Substitutions in an antibody Fv against a UPF0033 protein

The target was a UPF0033 domain-containing protein from Thiotrichales, with this sequence: MKELNLERLLCPMPVIKTQNMLKTMSSGELLKVICTDPGTMYDIPAWCKVNDYKLVESKEIDTKFEFTIGVK

The starting Fv, numbered sequentially along each chain, was: VH: EVQLVESGGGLVQPGRSLKLSCLASGSTSGIQGMKWIRQAPGKGLEWVASIYTDEDETYYADTVKGRFTISRDNARNTLYLQMTSLRSEDTALYYCAADLESPKPGKLEFWGPGTVVTVSS VL: EIVLTQSPTTMAASPGEKVTLNCLASSSVIYITWYQQKSGASPKLWIYGVRILESGVPNRFSGSGSGTSYSLAISSMEAEDVATYYCLHITLSLIETFGAGTKLELK

Predicted starting complex, target first:
């Protein structure tokens, strides 16, 4: 599973970097994304829904936000 | 805490050029993006251009693309806006703004007081 | 190109009243920011990420919305809330667009 560390990046940069990584990935692959900007808890799920990527899991651990995103 | 001070505004004729500067001071190491926003007298806000510190990527409003260039000098903590082919509709108060990561997770944004550009024949 | 339409253009409210300012996008968006600008002052970032209050913003303010319809609400108007409020959209190509603003006045 690929991992993308976007800690300390401010919105909207986490969504942009996530989009760029996912575009390079194949159907069935998973991407783990790690963020710290609280805006990502809204932005990442909303982006996934609009762009038809599967949000497998989202969770807050300590002061970080983790997202697992599937390429359909 | 970041303080921003713009300079370089003035009265110029249409078709001429002007270069604006924005000096950033204080805890500037956390700046992730800087931008120019303008406000014509009695009007609303209009975004002009942005630069992001990651790879110095630049972005422009359609109304200024090809005429204005945003750049920065990291060593001097200064943002620039090189304006060419100025038009009367470019008359505005030009603000500099900077986005920072705060010590607590989240976004902070600081603005300068602005510098006035008047384009008139 | 996304157009943001703010309504009403001007609004007056008495102290203690609930205030709602609207921002309508011409097509679906996922990222709306709000700015407060008092007369003679630089704008201040007020709400980002649709609903995240900037540091120092009173808890009486809230942001909400999805799709094309977004709002800034004040649960109880105070005199210090008199300002012009702008919504802003930032695209994933990092292009920014402001609404025309709503001027909030004290009745």
């Amino acid at each position: 599973m690929k991992e993308l560390n976007l800690e300390r990046l401010l919105c909207p940069m986490p969504v942009i970097k996530t989009q760029n990584m996912l575009k390079t990935m194949s159907s069935g692959e998973l991407l783990k994304v790690i963020c710290t900007d609280p805006g990502t808890m809204y932005d990442i799920p909303a982006w996934c829904k609009v762009n038809d990527y599967k949000l497998v899991e989202s969770k807050e651990i300590d002061t970080k936000f983790e997202f697992t995103i599937g390429v359909k | 805490e970041v303080q921003l001070v713009e300079s370089g505004g003035g009265l110029v004729q249409p078709g001429r050029s002007l270069k604006l500067s924005c000096l950033a001071s204080g805890s500037t190491s956390g700046i992730q993006g800087m931008k120019w926003i303008r406000q014509a007298p009695g009007k609303g806000l209009e975004w002009v251009a942005s630069i992001y510190t990651d790879e110095d990527e630049t972005y422009y409003a359609d109304t200024v693309k090809g005429r204005f260039t945003i750049s920065r000098d990291n060593a001097r903590n200064t943002l620039y806006l090189q304006m060419t082919s100025l038009r009367s509709e470019d008359t505005a108060l030009y603000y500099c703004a900077a986005d920072l990561e705060s010590p607590k997770p989240g976004k902070l944004e600081f603005w300068g007081p602005g510098t006035v550009v008047t384009v008139s024949s | 190109e996304i157009v943001l339409t703010q309504s009403p253009t001007t609004m007056a409210a008495s102290p203690g009243e609930k205030v709602t300012l609207n921002c309508l996008a011409s097509s679906s968006v996922i990222y709306i920011t709000w700015y407060q600008q008092k007369s003679g002052a630089s704008p201040k970032l007020w709400i980002y990420g649709v609903r995240i209050l900037e540091s120092g913003v009173p808890n009486r303010f809230s942001g909400s919305g999805s799709g094309t319809s977004y709002s800034l609400a004040i649960s109880s108007m105070e005199a210090e809330d008199v300002a012009t409020y702008y919504c802003l959209h930032i695209t994933l190509s990092l292009i920014e667009t402001f609404g025309a603003g709503t001027k909030l006045e004290l009745k």

All structures and binding changes described here were computational predictions, not measurements.

The first variant carried light-chain R51D, replacing a CDR-L2 arginine that lay against target Y42. Predicted affinity fell sharply relative to the starting baseline. The variant could not be placed reliably on the target, but a short, negative aspartate would probably be a poor substitute for a long, positive side chain beside an aromatic ring.

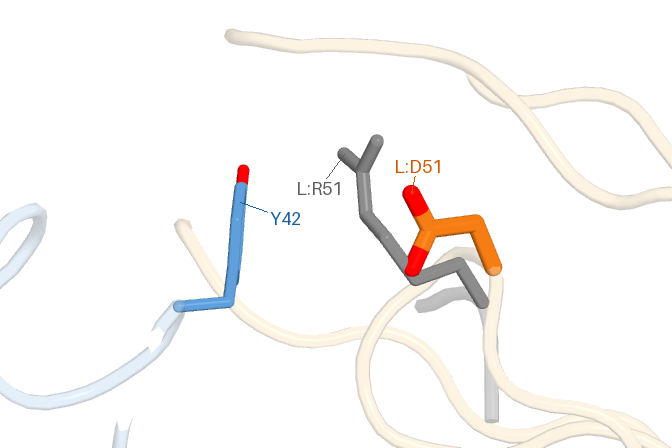
Light-chain R51D beside target Y42, overlaid on the baseline pose, with the old side chain gray, the new one orange and the target blue. These views use one predicted model apiece and draw its polar contacts as dashes; only those that persist from model to model count as bonds in the text.

Next came heavy-chain Q32V and E101Q together. In CDR-H1, Q32 hydrogen-bonded to the backbone of target R8 and L10, while E101 in CDR-H3 touched both residues and formed a salt bridge with R8. Set against the baseline, the variant came out behind in computed affinity. No dependable pose emerged. Valine cannot make the glutamine's side-chain hydrogen bonds and glutamine cannot make a salt bridge, so either loss could have contributed.

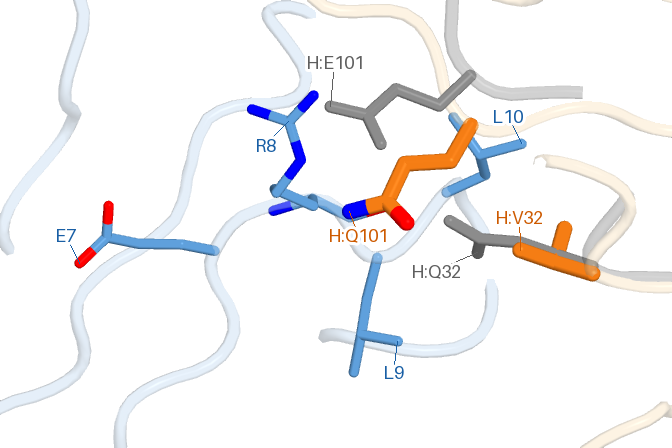
Heavy-chain Q32V and E101Q overlaid on the baseline pose, with target E7, R8, L9 and L10.

Heavy-chain P105G was then paired with light-chain I52V. The CDR-H3 proline grazed target T36 and P38, and the CDR-L2 isoleucine rested on P38. Here predicted binding improved, and the variant became the baseline. Both new residues kept the same partners, and the backbone of light-chain G65 gained a hydrogen bond to target Y42. Smaller residues may have let the loops settle around target P38, though neither substitution could be credited alone.

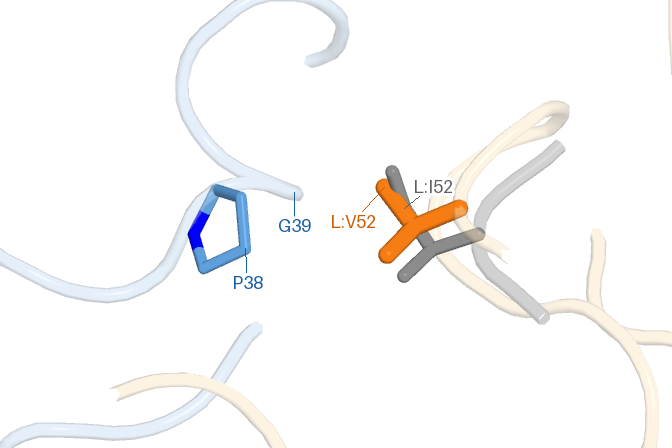
Light-chain I52V beside target P38 and G39.

Light-chain G49R and L94Y enlarged two residues at once. G49 in CDR-L2 lay just within reach of target G39 and Y42, and L94 in CDR-L3 sat against target P12, M13 and I16. Introduced into the baseline, the pair produced a large loss in modelled binding. The pose became uncertain. Crowding was a plausible cause, whether from an arginine where there had been no side chain or from a tyrosine in a space that suited leucine.

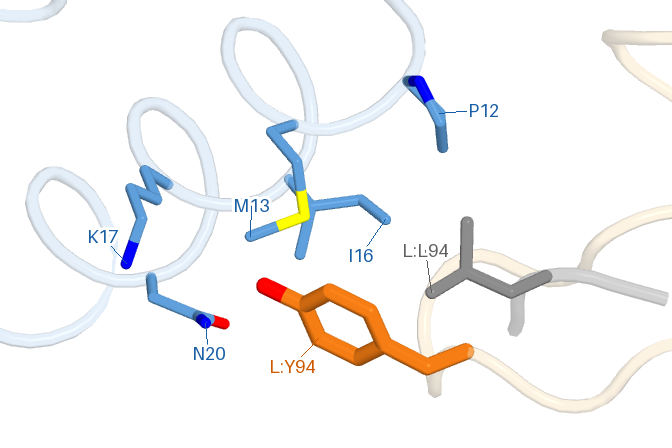
Light-chain L94Y with target P12, M13, I16, K17 and N20.

Light-chain I30V trimmed a CDR-L1 side chain that touched A46 and W47 on a target helix. Predicted affinity roughly matched the baseline, and the substitution was not kept. Valine reached both residues, suggesting that the extra methyl group added little. The bond from light-chain G65 to target Y42 disappeared without evident cost.

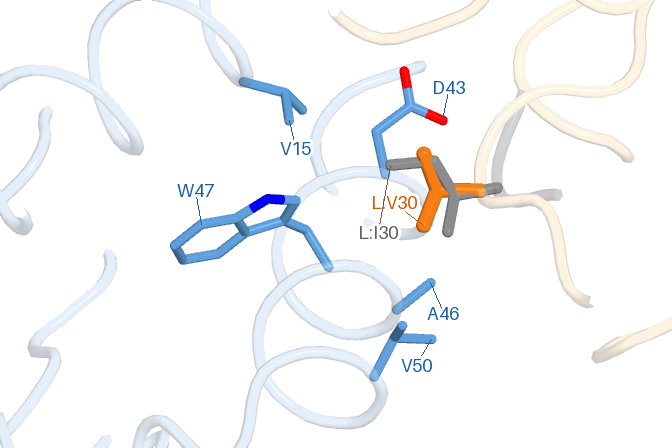
Light-chain I30V among target V15, D43, A46, W47 and V50.

Light-chain V50A shortened a CDR-L2 residue that leaned on target Y42. In computed affinity this variant came out about even with the baseline, which stayed in place. Alanine made no consistent contact with the target, and the light-chain G65 hydrogen bond was again absent. Neither that bond nor the valine contact seemed to bear much load.

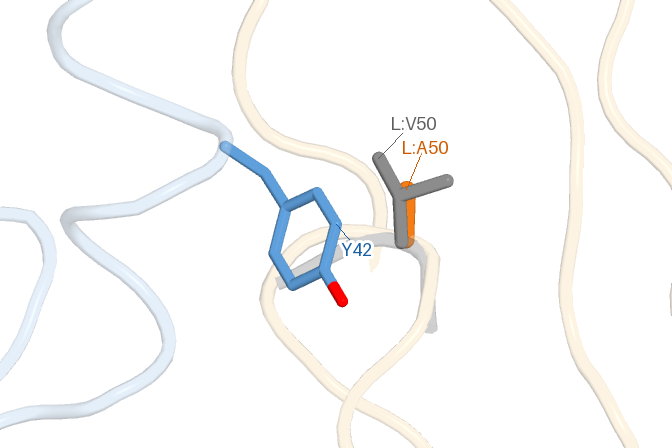
Light-chain V50A beside target Y42.

Light-chain L92Y replaced a CDR-L3 leucine that nestled against target V15 and I16. Predicted binding deteriorated. The tyrosine lay against target Q19 and W47 instead, and the light-chain G65 bond was lost. Since that bond had already looked dispensable, the likelier problem was that a longer, more polar side chain fitted this hydrophobic surface less well.

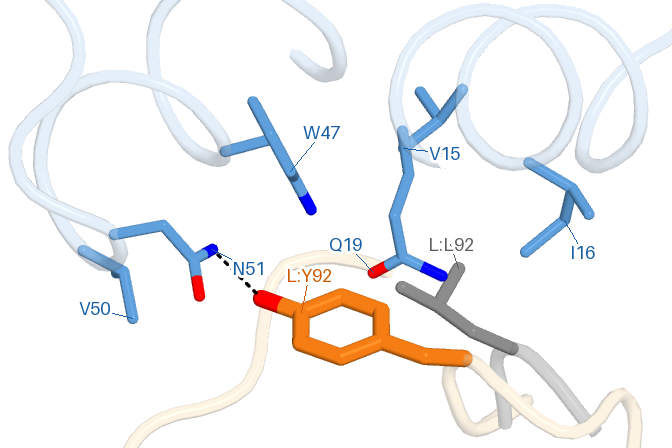
Light-chain L92Y with target V15, I16, Q19 and W47.

Light-chain Y48N and L92I were made together. The framework residue Y48 lay against target D37 and hydrogen-bonded to it, while L92 touched target V15 and I16. The combination produced a steep drop in expected binding, and no trustworthy pose was found. Asparagine may have been too short to stand in for tyrosine, or the branching of isoleucine may have fitted badly against the helix; the two effects could not be separated.

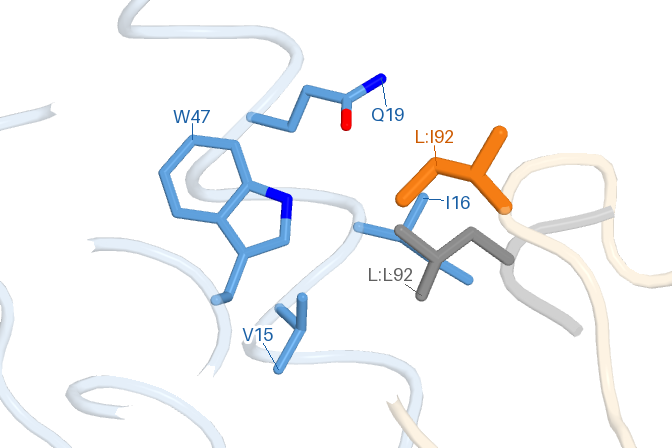
Light-chain L92I with target V15, I16, Q19 and W47.

Heavy-chain E101P and G106R both fell in CDR-H3. In this baseline E101 touched target R8 and L10 without its original salt bridge, and G106 skimmed target L10, T36, D37 and P38. Predicted affinity rose greatly, and both substitutions were carried forward. Proline kept the glutamate's partners, arginine only brushed target L10 and P38, and the backbones of heavy-chain S102 and P103 gained hydrogen bonds to target R8. Proline may have held the loop in a shape suited to those bonds, although the added positive charge near target D37 could also have helped.

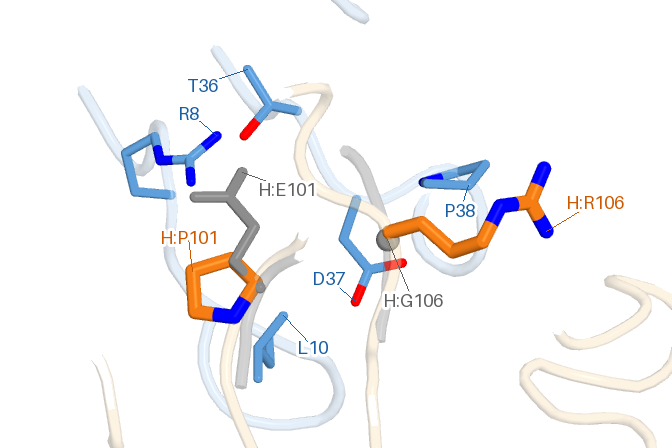
Heavy-chain E101P and G106R with target R8, L10, T36, D37 and P38.

Heavy-chain G105D was combined with light-chain Y48L. The glycine made glancing contact with target R8, L10 and T36 through P38, and the tyrosine still bonded to target D37. Against the new baseline, modelled affinity came out far behind. The pose was too uncertain to read, but leucine could not supply the hydrogen bond, and a new carboxylate near target D37 might have been repelled.

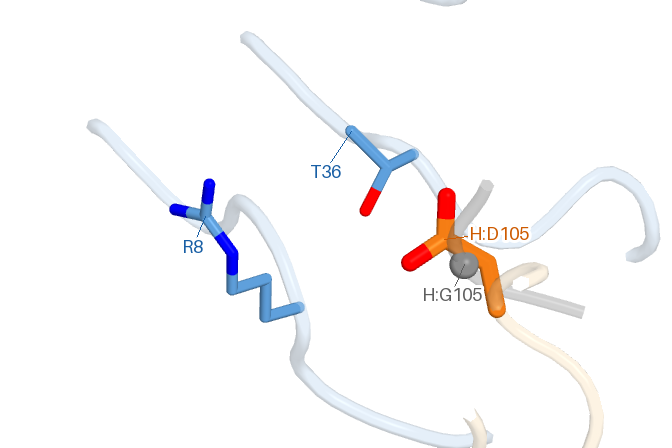
Heavy-chain G105D beside target R8 and T36.

Heavy-chain P103E and G105S changed that same glycine along with the proline whose backbone bonded to target R8. The upshot was weaker predicted binding. Serine made hydrogen bonds to target R8 and T36, but glutamate kept only a faint contact with R8, and light-chain L94 came away from target P12. The new bonds apparently did not repay the lost backbone bond or the removal of two residues that tend to set a loop's shape.

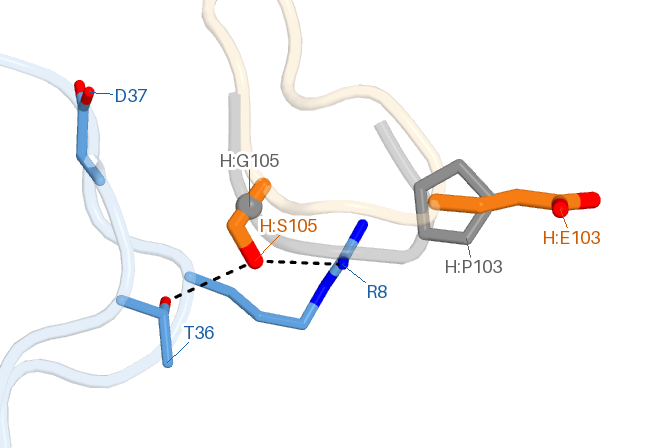
Heavy-chain P103E and G105S with target R8, T36 and D37.

Light-chain Y48F and I90F removed the hydroxyl that bonded to target D37 and enlarged a CDR-L3 residue resting on target P12. Together they produced a large loss in computed binding. F48 touched target G39 in place of D37, while F90 stayed on P12. Every variant lacking light-chain Y48 had fared very poorly, which pointed to its hydrogen bond, though each also carried a second substitution that could have been responsible.

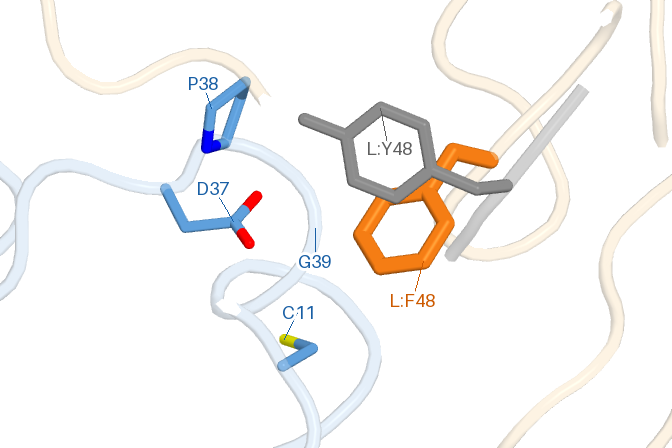
Light-chain Y48F with target C11, D37, P38 and G39.

Light-chain Y31F took the hydroxyl from a CDR-L1 tyrosine lying against target D43. Predicted affinity increased, and this variant became the baseline. Phenylalanine kept D43 and also reached target P12 and V15. Nearby, light-chain Y48 picked up target G39, light-chain L92 moved from target V15 to W47, and light-chain L94 lost target P12. The hydroxyl had shown no hydrogen bond to the target, so removing it probably let the ring sit more snugly on a largely nonpolar patch.

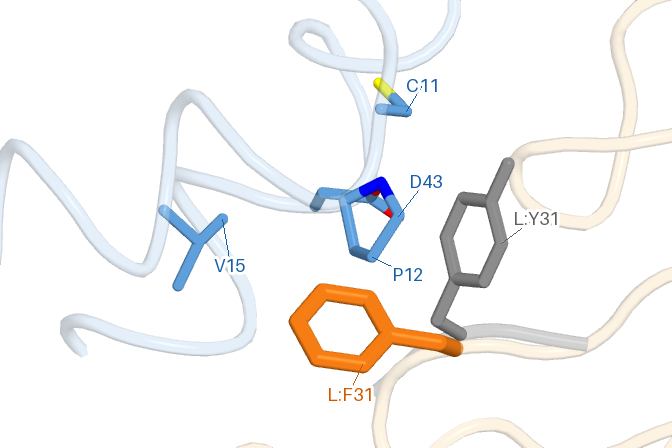
Light-chain Y31F with target C11, P12, V15 and D43.

Heavy-chain K104Q neutralized a CDR-H3 lysine in marginal contact with target R8, T36 and T63. Modelled binding held about steady, and the baseline was unchanged. Glutamine still grazed R8 and T36, while heavy-chain D99 lost its contact with target L10. The charge at this peripheral position seemed to matter little.

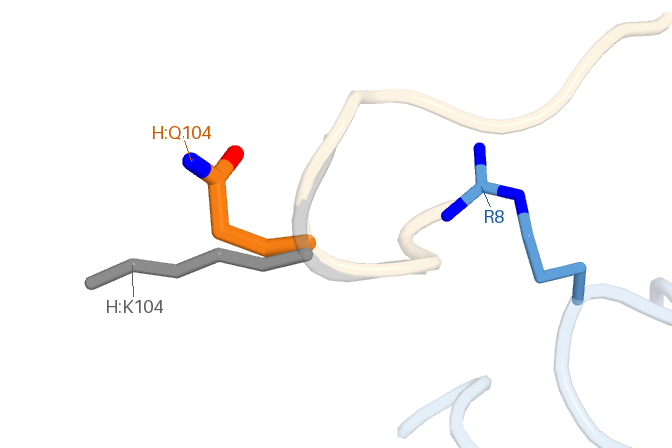
Heavy-chain K104Q beside target R8.

Heavy-chain K107A was paired with the reversion light-chain F31Y. The CDR-H3 lysine lay along target L10 and hydrogen-bonded to the backbone of C11, and the phenylalanine touched target P12, V15 and D43. Introduced into the baseline, these produced a large loss in predicted binding. Alanine kept L10 but lost the bond, and tyrosine traded P12 and V15 for C11. Heavy-chain S102 and P103 also lost their bonds to target R8, and heavy-chain D99 left target L10, although light-chain I30 and L92 regained target A46 and V15, respectively. The reversion presumably explained part of the drop, while the wider changes in CDR-H3 suggested that the lysine had helped anchor that loop.

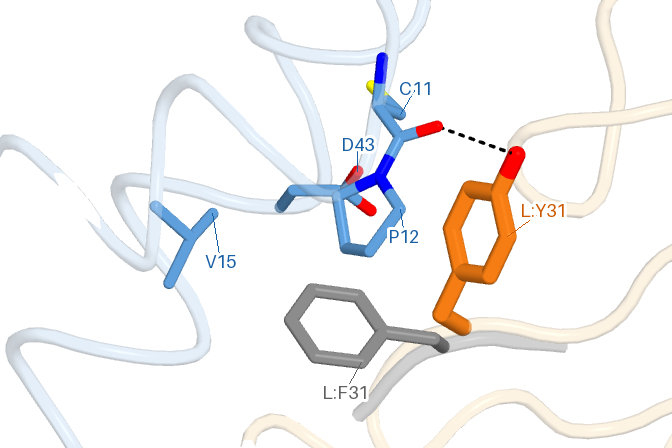
Light-chain F31Y with target C11, P12, V15 and D43.

The best design overall carried heavy-chain E101P, P105G and G106R with light-chain Y31F and I52V. Its interface was modelled with confidence, and it was predicted to bind far better than the start. Its sequence was: VH: EVQLVESGGGLVQPGRSLKLSCLASGSTSGIQGMKWIRQAPGKGLEWVASIYTDEDETYYADTVKGRFTISRDNARNTLYLQMTSLRSEDTALYYCAADLPSPKGRKLEFWGPGTVVTVSS VL: EIVLTQSPTTMAASPGEKVTLNCLASSSVIFITWYQQKSGASPKLWIYGVRVLESGVPNRFSGSGSGTSYSLAISSMEAEDVATYYCLHITLSLIETFGAGTKLELK

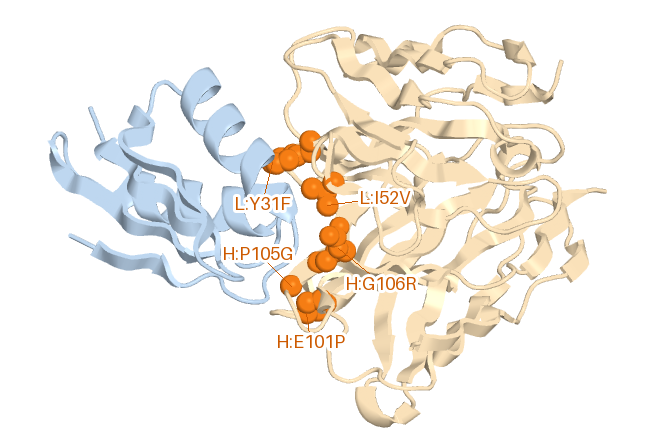
The final complex, with the target pale blue, the Fv pale orange and the side chains that differ from the start as orange spheres.

Taken together, the predictions favored a binder that held the target's R8 to C11 loop with hydrogen bonds, from the side chains of heavy-chain Q32 and K107 and the backbones of S102 and P103. That CDR-H3 did best with prolines at 101 and 103, glycine at 105 and arginine at 106, although these were only ever changed in pairs of substitutions. Heavy-chain D54 added a salt bridge to target K17 that was never tested.

On the light chain, the predictions favored phenylalanine at 31 against target P12 and V15, tyrosine at 48 with its hydroxyl on target D37, and arginine at 51 beside target Y42, where it also bonded to the backbone of M41 in the final model. Modest aliphatic side chains suited light-chain 30, 52, 90, 92 and 94, and positions 30 and 50 tolerated trimming. The changes to avoid were aspartate at light-chain 51 and tyrosine at 92. Less certainly, because the evidence came from paired substitutions, the predictions also argued against bulky residues at light-chain 49, 90 and 94, acidic ones at heavy-chain 103 and 105, and removing the hydrogen-bonding side chains of heavy-chain Q32 and K107 or light-chain Y48.